Fitting a nanobody to a FAM13A-like protein

How can a binder cover greasy side chains while also satisfying the charges beside them? That is the problem posed by this site on a FAM13A-like protein from Boreoeutheria, where helices mix nonpolar and charged residues next to a proline-rich tail. All structures and outcomes here come from computer prediction, with nothing measured in the lab.

Target: MPPPVVSLADCALFFCPWKPRRARAAGAAAAGRRAGSRPGEPRLFGVSLQELQQRGLAENGVPTAVRGVVEYLARHGLTQEGLFRVNGNMKVVEHLRMQMENGVHLQLGAQGEEQVRAAASLLKLFLRLLPERVIPASLQPRFLQLLQDRSNGVQETSLRDLLKELPDSHYSLLKYLCGFLTQVAANHVYNRMDIHNLATIFGPNFFQ

Starting nanobody: EVQLVESGGGLVQAGGSLRLSCVASGIASGFEYMAWYRQPPGNERDWVATIFLVNTYYADSVKGRFTVSRDNAKNTLYLQMNSLEPEDTATYYCWDYFDDIWGQGTLVTVSS

Predicted complex (target, then binder):
């Protein structure tokens, strides 16, 4: 049976924050990071989606490392209770991040609850550290306006037009992740993560 | 804007094989969430197969004979069709789930 069809527009609106966010400390992790490809500099985290594409580290706008993590989660994590809600061990997450940064094959071969949690946390970390979030700050007010207008019967076509204003790499990654997250939500009977639960978690990761 | 172009159709004898290709032109999101449909002459479009990230799904009529796959580096979706039957005669279309985009189709004719 094919998975349920959910429009990209509906997915994007689920993740739009409807309340103002307070500024976050972000774990004080982002200071001093540089965009570049020099030896010893970050290659993947904290690097723009456009630059990752230009460096050949993305396929069709989706970073190759993100594909690896998402495919692992799609194979092994869809029935994990609390997927994305329960954080992975920070030492394991940091170890995986360093492996990715050093160009070493990501060692997600081991199966298990902690490995799944770490991979899920790694995906969230990648999104938080983007120099520009998947939904750029410049477009966020228009998404909020569409959310308000939708309560008044605004057509889905308007949201589709707004999504077309995303840079190509941002659009592609959003589509990729929305498809994956709808698959996670389709397994909510087992993982306890419906689309609204996921929106609470991913809203801050997609928006500023 | 994304355009999907199918190819690989043609005339084949019953029991034969064909591999269809679907290539995206323009800005593509990859082929993670795609489907193949077919339209037999004079009939409505029927679902054939779906690829949804790492999972594949097939209609009962093609299960075991058809295989969907993708090559993200080439931006190409494939449908490998084996053990073809005259009932498989149709125009085959690829479809992008989220953008709701159809290709123009490629005709497959299976002669008895």
């Amino acid at each position: 049976m094919p998975p349920p069809v959910v429009s990209l527009a509906d997915c994007a609106l689920f993740f739009c924050p409807w309340k103002p966010r307070r500024a976050r400390a972000a774990g004080a992790a982002a200071a001093g990071r540089r965009a570049g490809s020099r030896p010893g500099e970050p290659r993947l985290f904290g690097v723009s989606l456009q630059e990752l594409q230009q460096r050949g580290l993305a396929e069709n706008g989706v970073p190759t490392a993100v594909r690896g993590v998402v495919e692992y989660l799609a194979r092994h994590g869809l029935t994990q209770e609390g997927l994305f809600r329960v954080n992975g061990n920070m030492k394991v997450v940091e170890h995986l991040r360093m492996q990715m940064e050093n160009g070493v094959h990501l060692q997600l071969g081991a199966q298990g609850e902690e490995q799944v949690r770490a991979a899920a946390s790694l995906l969230k970390l990648f999104l938080r550290l983007l120099p520009e979030r998947v939904i750029p700050a410049s477009l966020q007010p228009r998404f909020l306006q569409l959310l308000q207008d939708r309560s008044n019967g605004v057509q889905e076509t308007s949201l589709r037009d707004l999504l077309k204003e995303l840079p190509d790499s941002h659009y592609s990654l959003l589509k990729y992740l929305c498809g994956f997250l709808t698959q996670v939500a389709a397994n909510h009977v087992y993982n306890r993560m419906d689309i609204h639960n996921l929106a609470t978690i991913f809203g801050p990761n997609f928006f500023q | 804007e994304v355009q999907l172009v199918e190819s690989g159709g043609g005339l084949v004898q019953a029991g034969g094989s064909l591999r269809l290709s679907c290539v995206a032109s323009g800005i593509a999101s990859g082929f993670e969430y795609m489907a193949w449909y077919r339209q037999p002459p004079g009939n409505e479009r029927d679902w054939v197969a779906t690829i949804f990230l790492v999972n594949t799904y097939y209609a009962d009529s093609v299960k075991g004979r058809f295989t969907v796959s993708r090559d993200n580096a080439k931006n190409t979706l494939y449908l490998q069709m084996n053990s073809l039957e005259p009932e498989d005669t149709a125009t085959y279309y690829c479809w992008d789930y989220f953008d709701d985009i159809w290709g123009q189709g490629t005709l497959v004719t299976v002669s008895s």

Numbering runs sequentially along each chain, not by an antibody scheme. Substitutions are always in the binder, whose binding loops are CDR1, CDR2 and CDR3. Each round is compared with the baseline, the best design so far.

What happens with Ser29 to Asn in CDR1 and Phe52 to Met in CDR2?

Result: The modelled interface improves, and both substitutions enter the baseline. Ser29 hydrogen-bonded to target Lys175; the larger Asn bonds to Ser172 and rests against Tyr171 and Lys175. Met52 keeps the phenylalanine's packing against target Pro3 and Gln183 but loses a backbone hydrogen bond to Gln183. Binder Asn55 also gains a bond to the target's Ala74 backbone. Neither substitution can be credited alone.

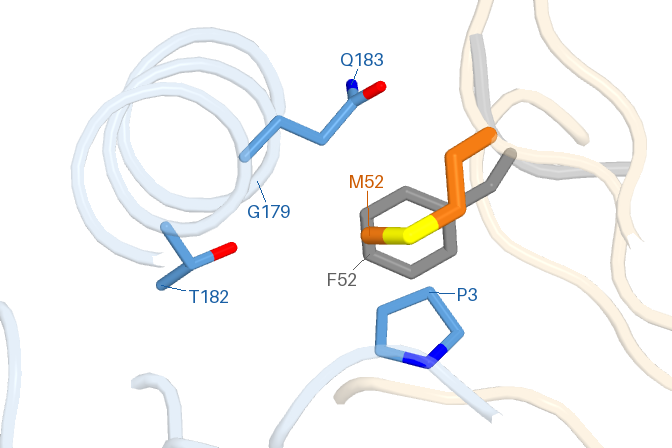
Phe52 to Met, with the old side chain gray, the new one orange, and target residues including Pro3 and Gln183 blue. Only one of the repeated predictions is pictured each time, with dashes for its possible hydrogen bonds; a bond that most other predictions lack is treated as absent in the text.

How do Tyr57 to Met in CDR2 and Phe98 to Ile in CDR3 fare?

Result: The pair is predicted to diminish binding sharply, and the baseline stands. Tyr57 lay against target Pro3, while Phe98 touched Ser7, Leu8, Lys175, Cys178 and Gly179. The variant has no reliable placement. Flat rings may fit these surfaces better than aliphatic chains do.

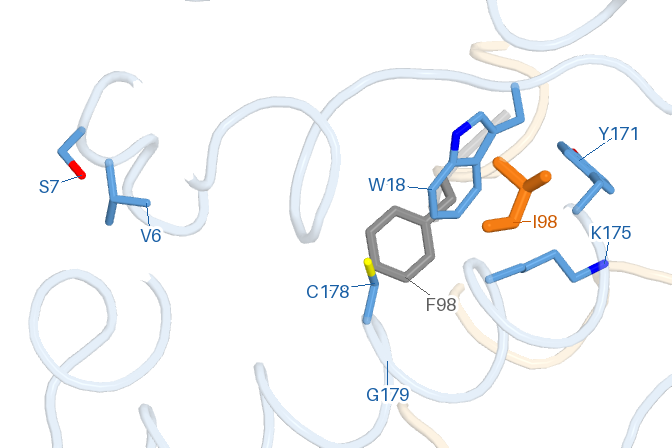
Phe98 to Ile among target residues including Val6, Ser7, Lys175 and Cys178.

What about Ala28 to Met and Glu32 to Asp in CDR1, with Asn55 to Ser in CDR2?

Result: Together they are predicted to boost binding, and all are kept. Ala28 had no consistent partner, whereas Met grazes target Asn60 and Lys175. The shorter Asp32 preserves the salt bridge to target Arg67 and the packing on Tyr176. Ser55 gives up hydrogen bonds to target Ala74 and Gln183. Binder Ile27 and Asp99 gain packing, so the benefit may be indirect.

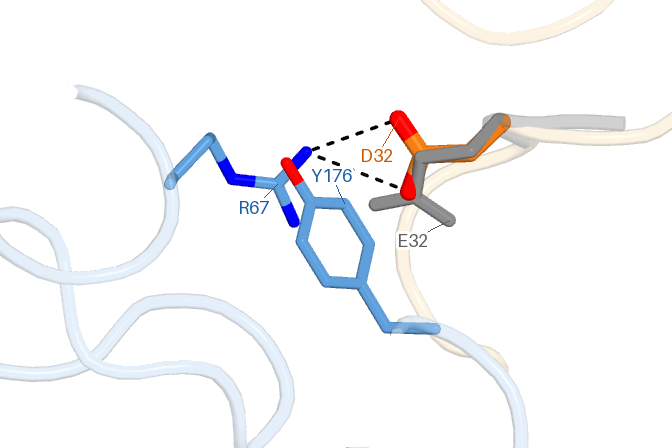
Glu32 to Asp beside target Arg67 and Tyr176.

What follows from Asp32 to Phe and, in CDR2, Thr50 to Leu?

Result: The modelled interface deteriorates severely, and the pair is dropped. No dependable pose emerges. Phenylalanine cannot replace the charge pairing of Asp32 with target Arg67, and leucine may crowd target Pro3, where the smaller threonine sat.

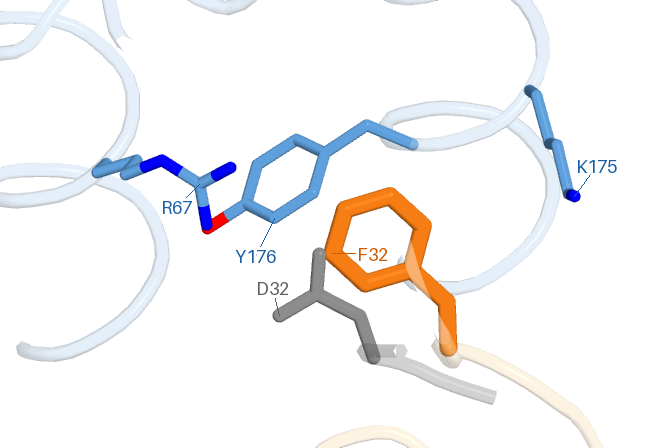
Asp32 to Phe near target Arg67, Lys175 and Tyr176.

How does CDR1 respond to Gly30 to Asp and Tyr33 to Leu?

Result: Predicted binding diminishes greatly, so neither is retained. Gly30 only brushed target Asn60, but Tyr33 packed against Tyr176 and Gly179 and hydrogen-bonded to the backbone of Tyr176 and Phe180. The model cannot place this variant with confidence.

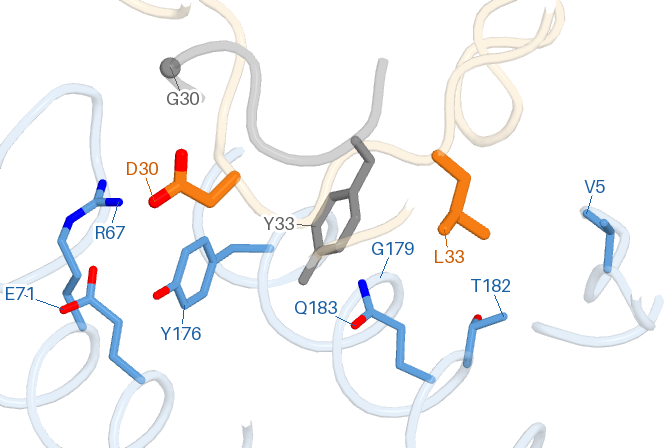
Tyr33 to Leu and Gly30 to Asp, with target residues including Arg67, Tyr176 and Gly179.

And Tyr33 to Leu alone?

Result: The modelled interface again deteriorates sharply, leaving the baseline unchanged. This substitution is enough to lose a credible pose, so the previous round says little about Asp30. Leucine is hydrophobic but lacks both the flat ring and the hydroxyl that can bond to the target backbone.

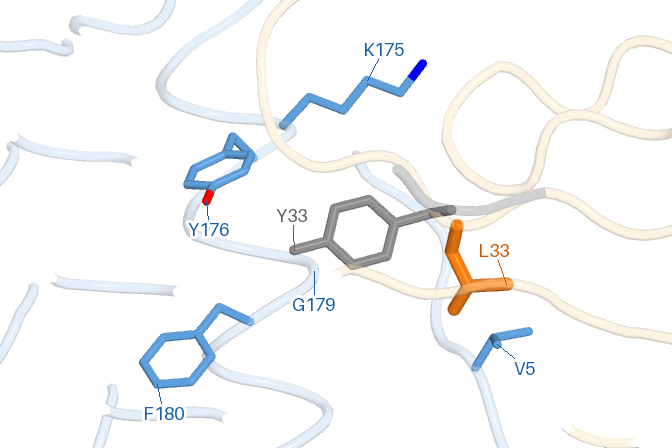
Tyr33 to Leu, overlaid on the earlier pose, near target Tyr176, Gly179 and Phe180.

What do Leu53 to Val and Tyr57 to Asp in CDR2 do alongside Asp99 to Thr in CDR3?

Result: They are predicted to diminish binding greatly and are discarded. Leu53 packed against target Tyr176 and Phe180, Tyr57 covered Pro3, and Asp99 made a salt bridge with Lys175 and a hydrogen bond with Tyr171. With no settled pose, reduced nonpolar coverage and the missing charge are both plausible causes.

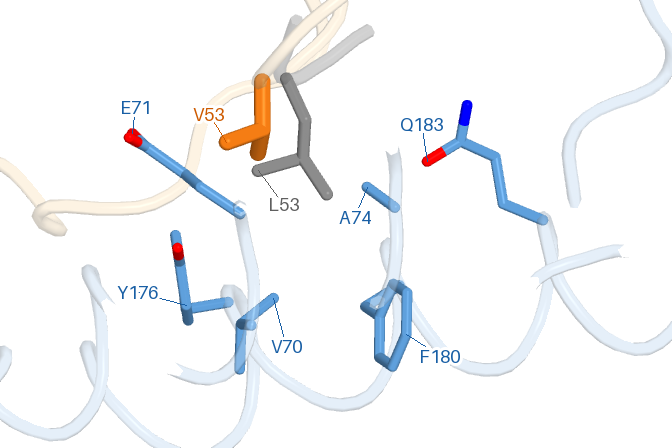
Leu53 to Val, overlaid on the earlier pose, near target Ala74, Tyr176 and Phe180.

What is the effect of Thr50 to Glu with Asp99 to Ser?

Result: A large deterioration of the modelled interface rules this pair out. The binder shifts, and position 50 moves from target Pro3 to Pro4. Ser99 has no lasting contact where aspartate held target Tyr171 and Lys175. Placing a charge against prolines and removing one from beside lysine may both be costly.

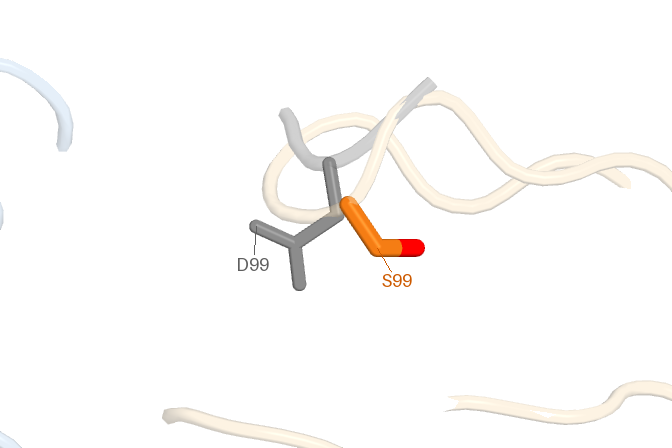
Asp99 to Ser, with the earlier binder overlaid on the variant's pose and no target residue near enough to draw.

How about Asn29 to Ser and Asp32 to Glu, plus Tyr97 to Phe in CDR3?

Result: Predicted binding diminishes steeply, and the baseline holds. Asn29 lay against target Ser172 and Lys175, Asp32 paired with Arg67, and Tyr97 touched Val5. The variant finds no trustworthy pose, which these contacts do not explain: two substitutions restore starting residues, and the other only removes a hydroxyl.

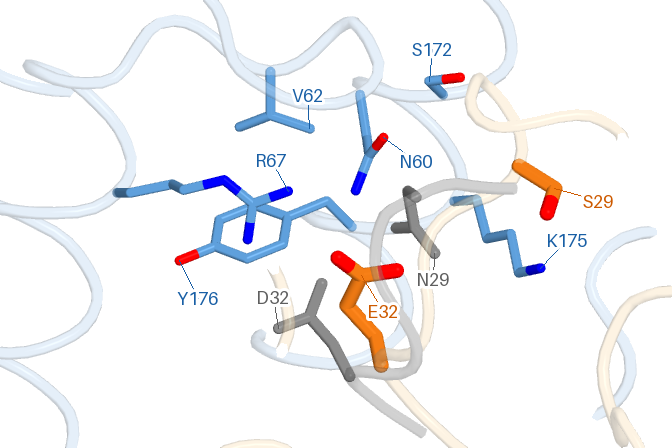
Asn29 to Ser and Asp32 to Glu near target Arg67, Ser172, Lys175 and Tyr176.

What does Met28 to His do?

Result: The modelled interface deteriorates, so methionine stays. Both residues only skim target Asn60 and Lys175. Elsewhere, binder Tyr97 gains a hydrogen bond, while Ile27, Phe98 and Asp99 lose packing against target Asp168, Val6 and Lys175, respectively. The stiffer, more polar histidine may alter how the loops sit.

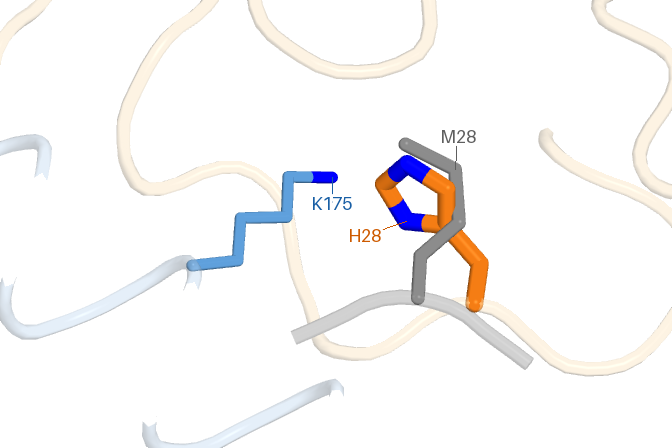
Met28 to His beside target Lys175.

What comes of Asn29 to Ser with Asp96 to Asn in CDR3?

Result: This combination is predicted to diminish binding and is set aside. Ser29 trades packing for a hydrogen bond to target Lys175. Asn96 loses the aspartate's salt bridge to that lysine and finds no regular partner. Since the two side chains are similar in shape, charge may matter here, though the substitution is not tested alone.

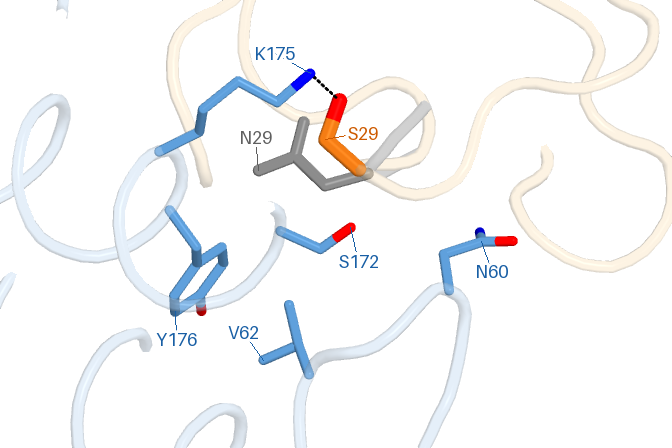
Asn29 to Ser near target Asn60, Ser172 and Lys175.

What happens with Leu53 to Ala?

Result: The modelled interface deteriorates drastically, and leucine remains. No convincing pose is found. Alanine's methyl group is probably too small to cover target Tyr176 and Phe180 as leucine did.

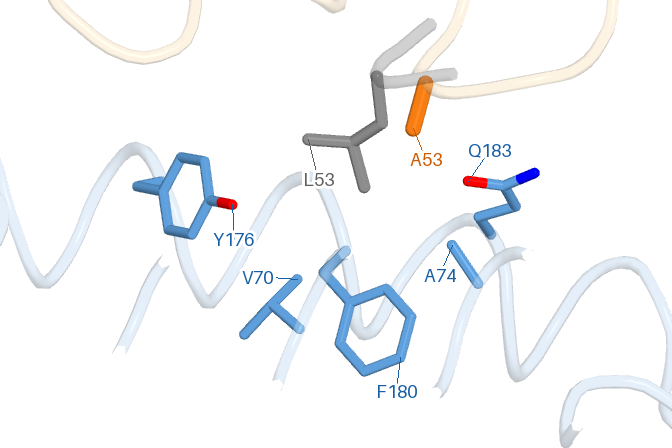
Leu53 to Ala near target Val70, Ala74, Tyr176 and Phe180.

And with Tyr33 to Ala?

Result: This is predicted to diminish binding severely, so tyrosine stays. Alanine offers neither the ring that covered target Tyr176 and Gly179 nor the hydroxyl, and the pose becomes uncertain. Together with the leucine variant, this suggests that a nonpolar side chain alone is insufficient.

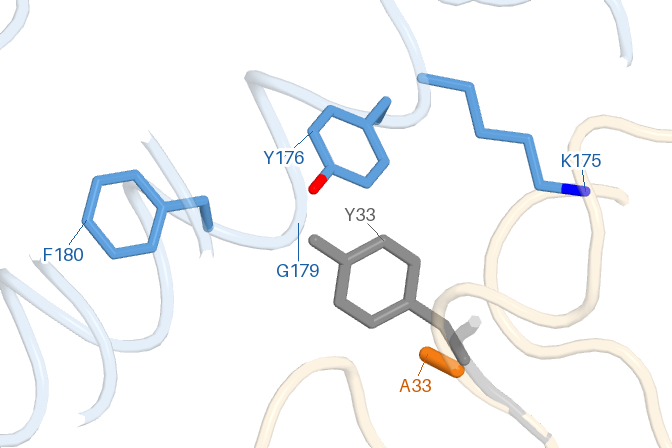
Tyr33 to Ala, overlaid on the earlier pose, near target Tyr176, Gly179 and Phe180.

How do Asn29 to Arg and Leu53 to Tyr fare?

Result: The modelled interface deteriorates greatly, and neither is adopted. Arg29 leaves target Ser172 and Lys175 to pair with Asp168 and touch Tyr171. Tyr53 keeps leucine's partners and adds hydrogen bonds to the backbone of target Tyr176 and Phe180. Binder Tyr33, however, loses its hold on Tyr176, suggesting that the two tyrosines compete for one spot.

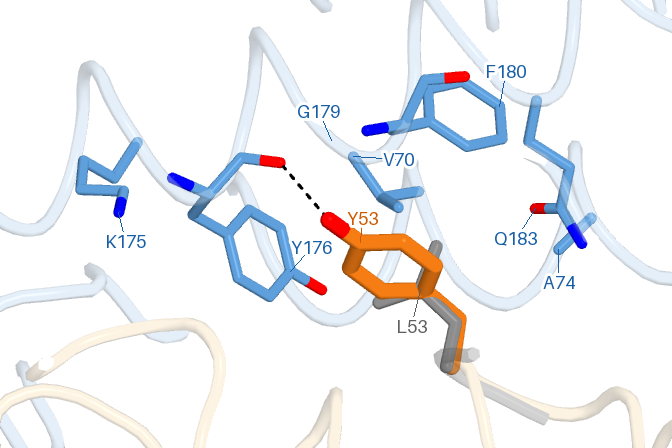
Leu53 to Tyr among target residues including Tyr176, Gly179 and Phe180.

What about Asn29 to Ser with Phe98 to Ser?

Result: Predicted binding diminishes, and the baseline is retained. Ser29 makes only glancing contacts. Phe98 spanned target Val6, Ser7, Leu8, Lys175, Cys178 and Gly179, whereas serine touches just Lys175, probably leaving a nonpolar patch uncovered. Binder Asp96 also loses its salt bridge, although Asp100 gains one with target Arg160.

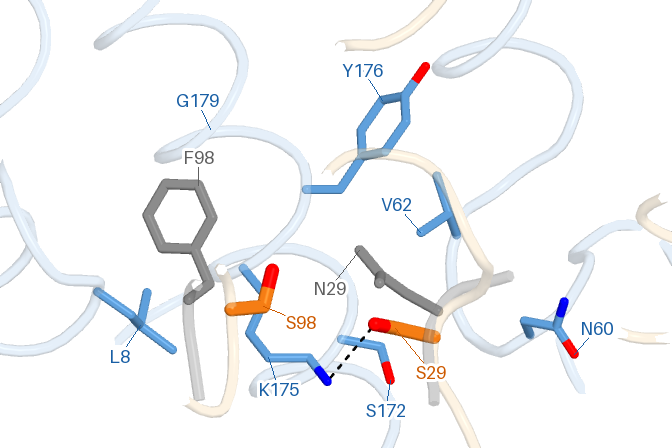
Phe98 to Ser and Asn29 to Ser, with target residues including Leu8, Ser172 and Lys175.

What does Gly30 to Asn do?

Result: The modelled interface improves, and Asn30 joins the baseline. Glycine scarcely reached target Asn60, while asparagine hydrogen-bonds to the backbone of Glu59 and Asn60. Its amide seems well suited to the exposed peptide groups of this loop. Binder Met28 also settles against target Asn60 and Asp168, and Ile27 moves from Asp168 to Tyr171.

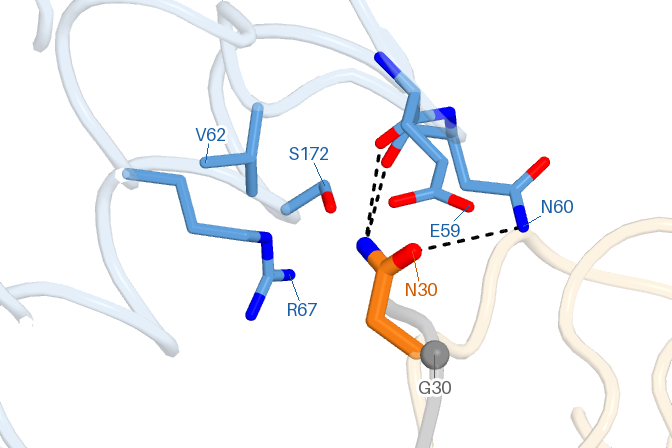
Gly30 to Asn beside target residues including Glu59 and Asn60.

What follows from Met52 to Ser with Leu53 to Gln?

Result: The pair is predicted to diminish binding sharply and is not kept. Met52 packed against target Gln183, and Leu53 against Tyr176 and Phe180. No firm pose is obtained, plausibly because polar replacements suit the aromatic patch poorly.

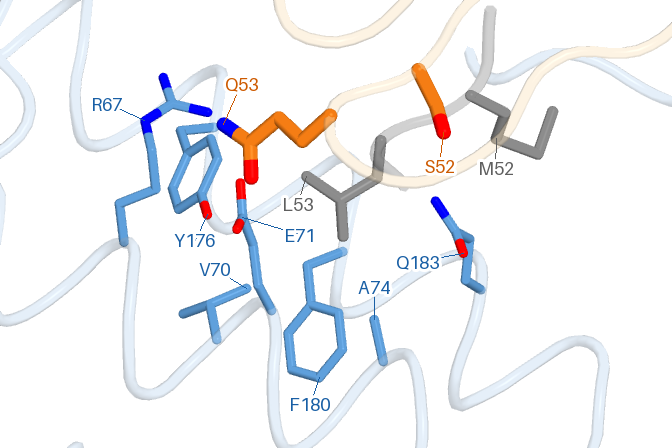
Leu53 to Gln and Met52 to Ser, overlaid on the earlier pose, near target Tyr176, Phe180 and Gln183.

The best design overall carries Met28, Asn29, Asn30, Asp32, Met52 and Ser55. Its modelled interface is confidently placed and greatly improved over the start.

Final nanobody: EVQLVESGGGLVQAGGSLRLSCVASGIMNNFDYMAWYRQPPGNERDWVATIMLVSTYYADSVKGRFTVSRDNAKNTLYLQMNSLEPEDTATYYCWDYFDDIWGQGTLVTVSS

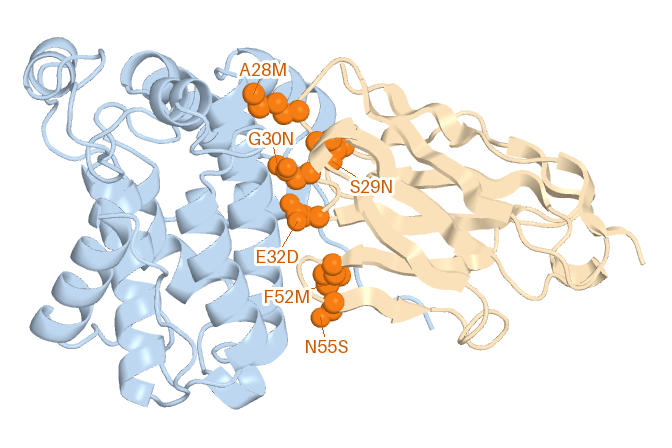
The whole final complex, with the target pale blue, the binder pale orange and side chains that differ from the start as orange spheres.

What does this target want from a binder? The predictions favor Tyr33 and Leu53 against the helix bearing target Tyr176 and Phe180: a ring with a hydroxyl at the first position and a medium-sized hydrophobic chain at the second. At the edge, they favor flexible Met28 and an amide at position 30 that reaches the backbone of target Glu59 and Asn60.

With less certainty, because these positions changed only in combination, they favor acidic binder residues at 32, facing target Arg67, and at 96 and 99, facing Lys175. The same caution applies to Asn29 and to Thr50, Tyr57, Tyr97 and Phe98 along the target's N-terminal stretch. The modelled results argue against shrinking Tyr33 or Leu53, putting a polar or bulky residue at 53, removing the acidic charges, or stripping aromatic rings from that stretch.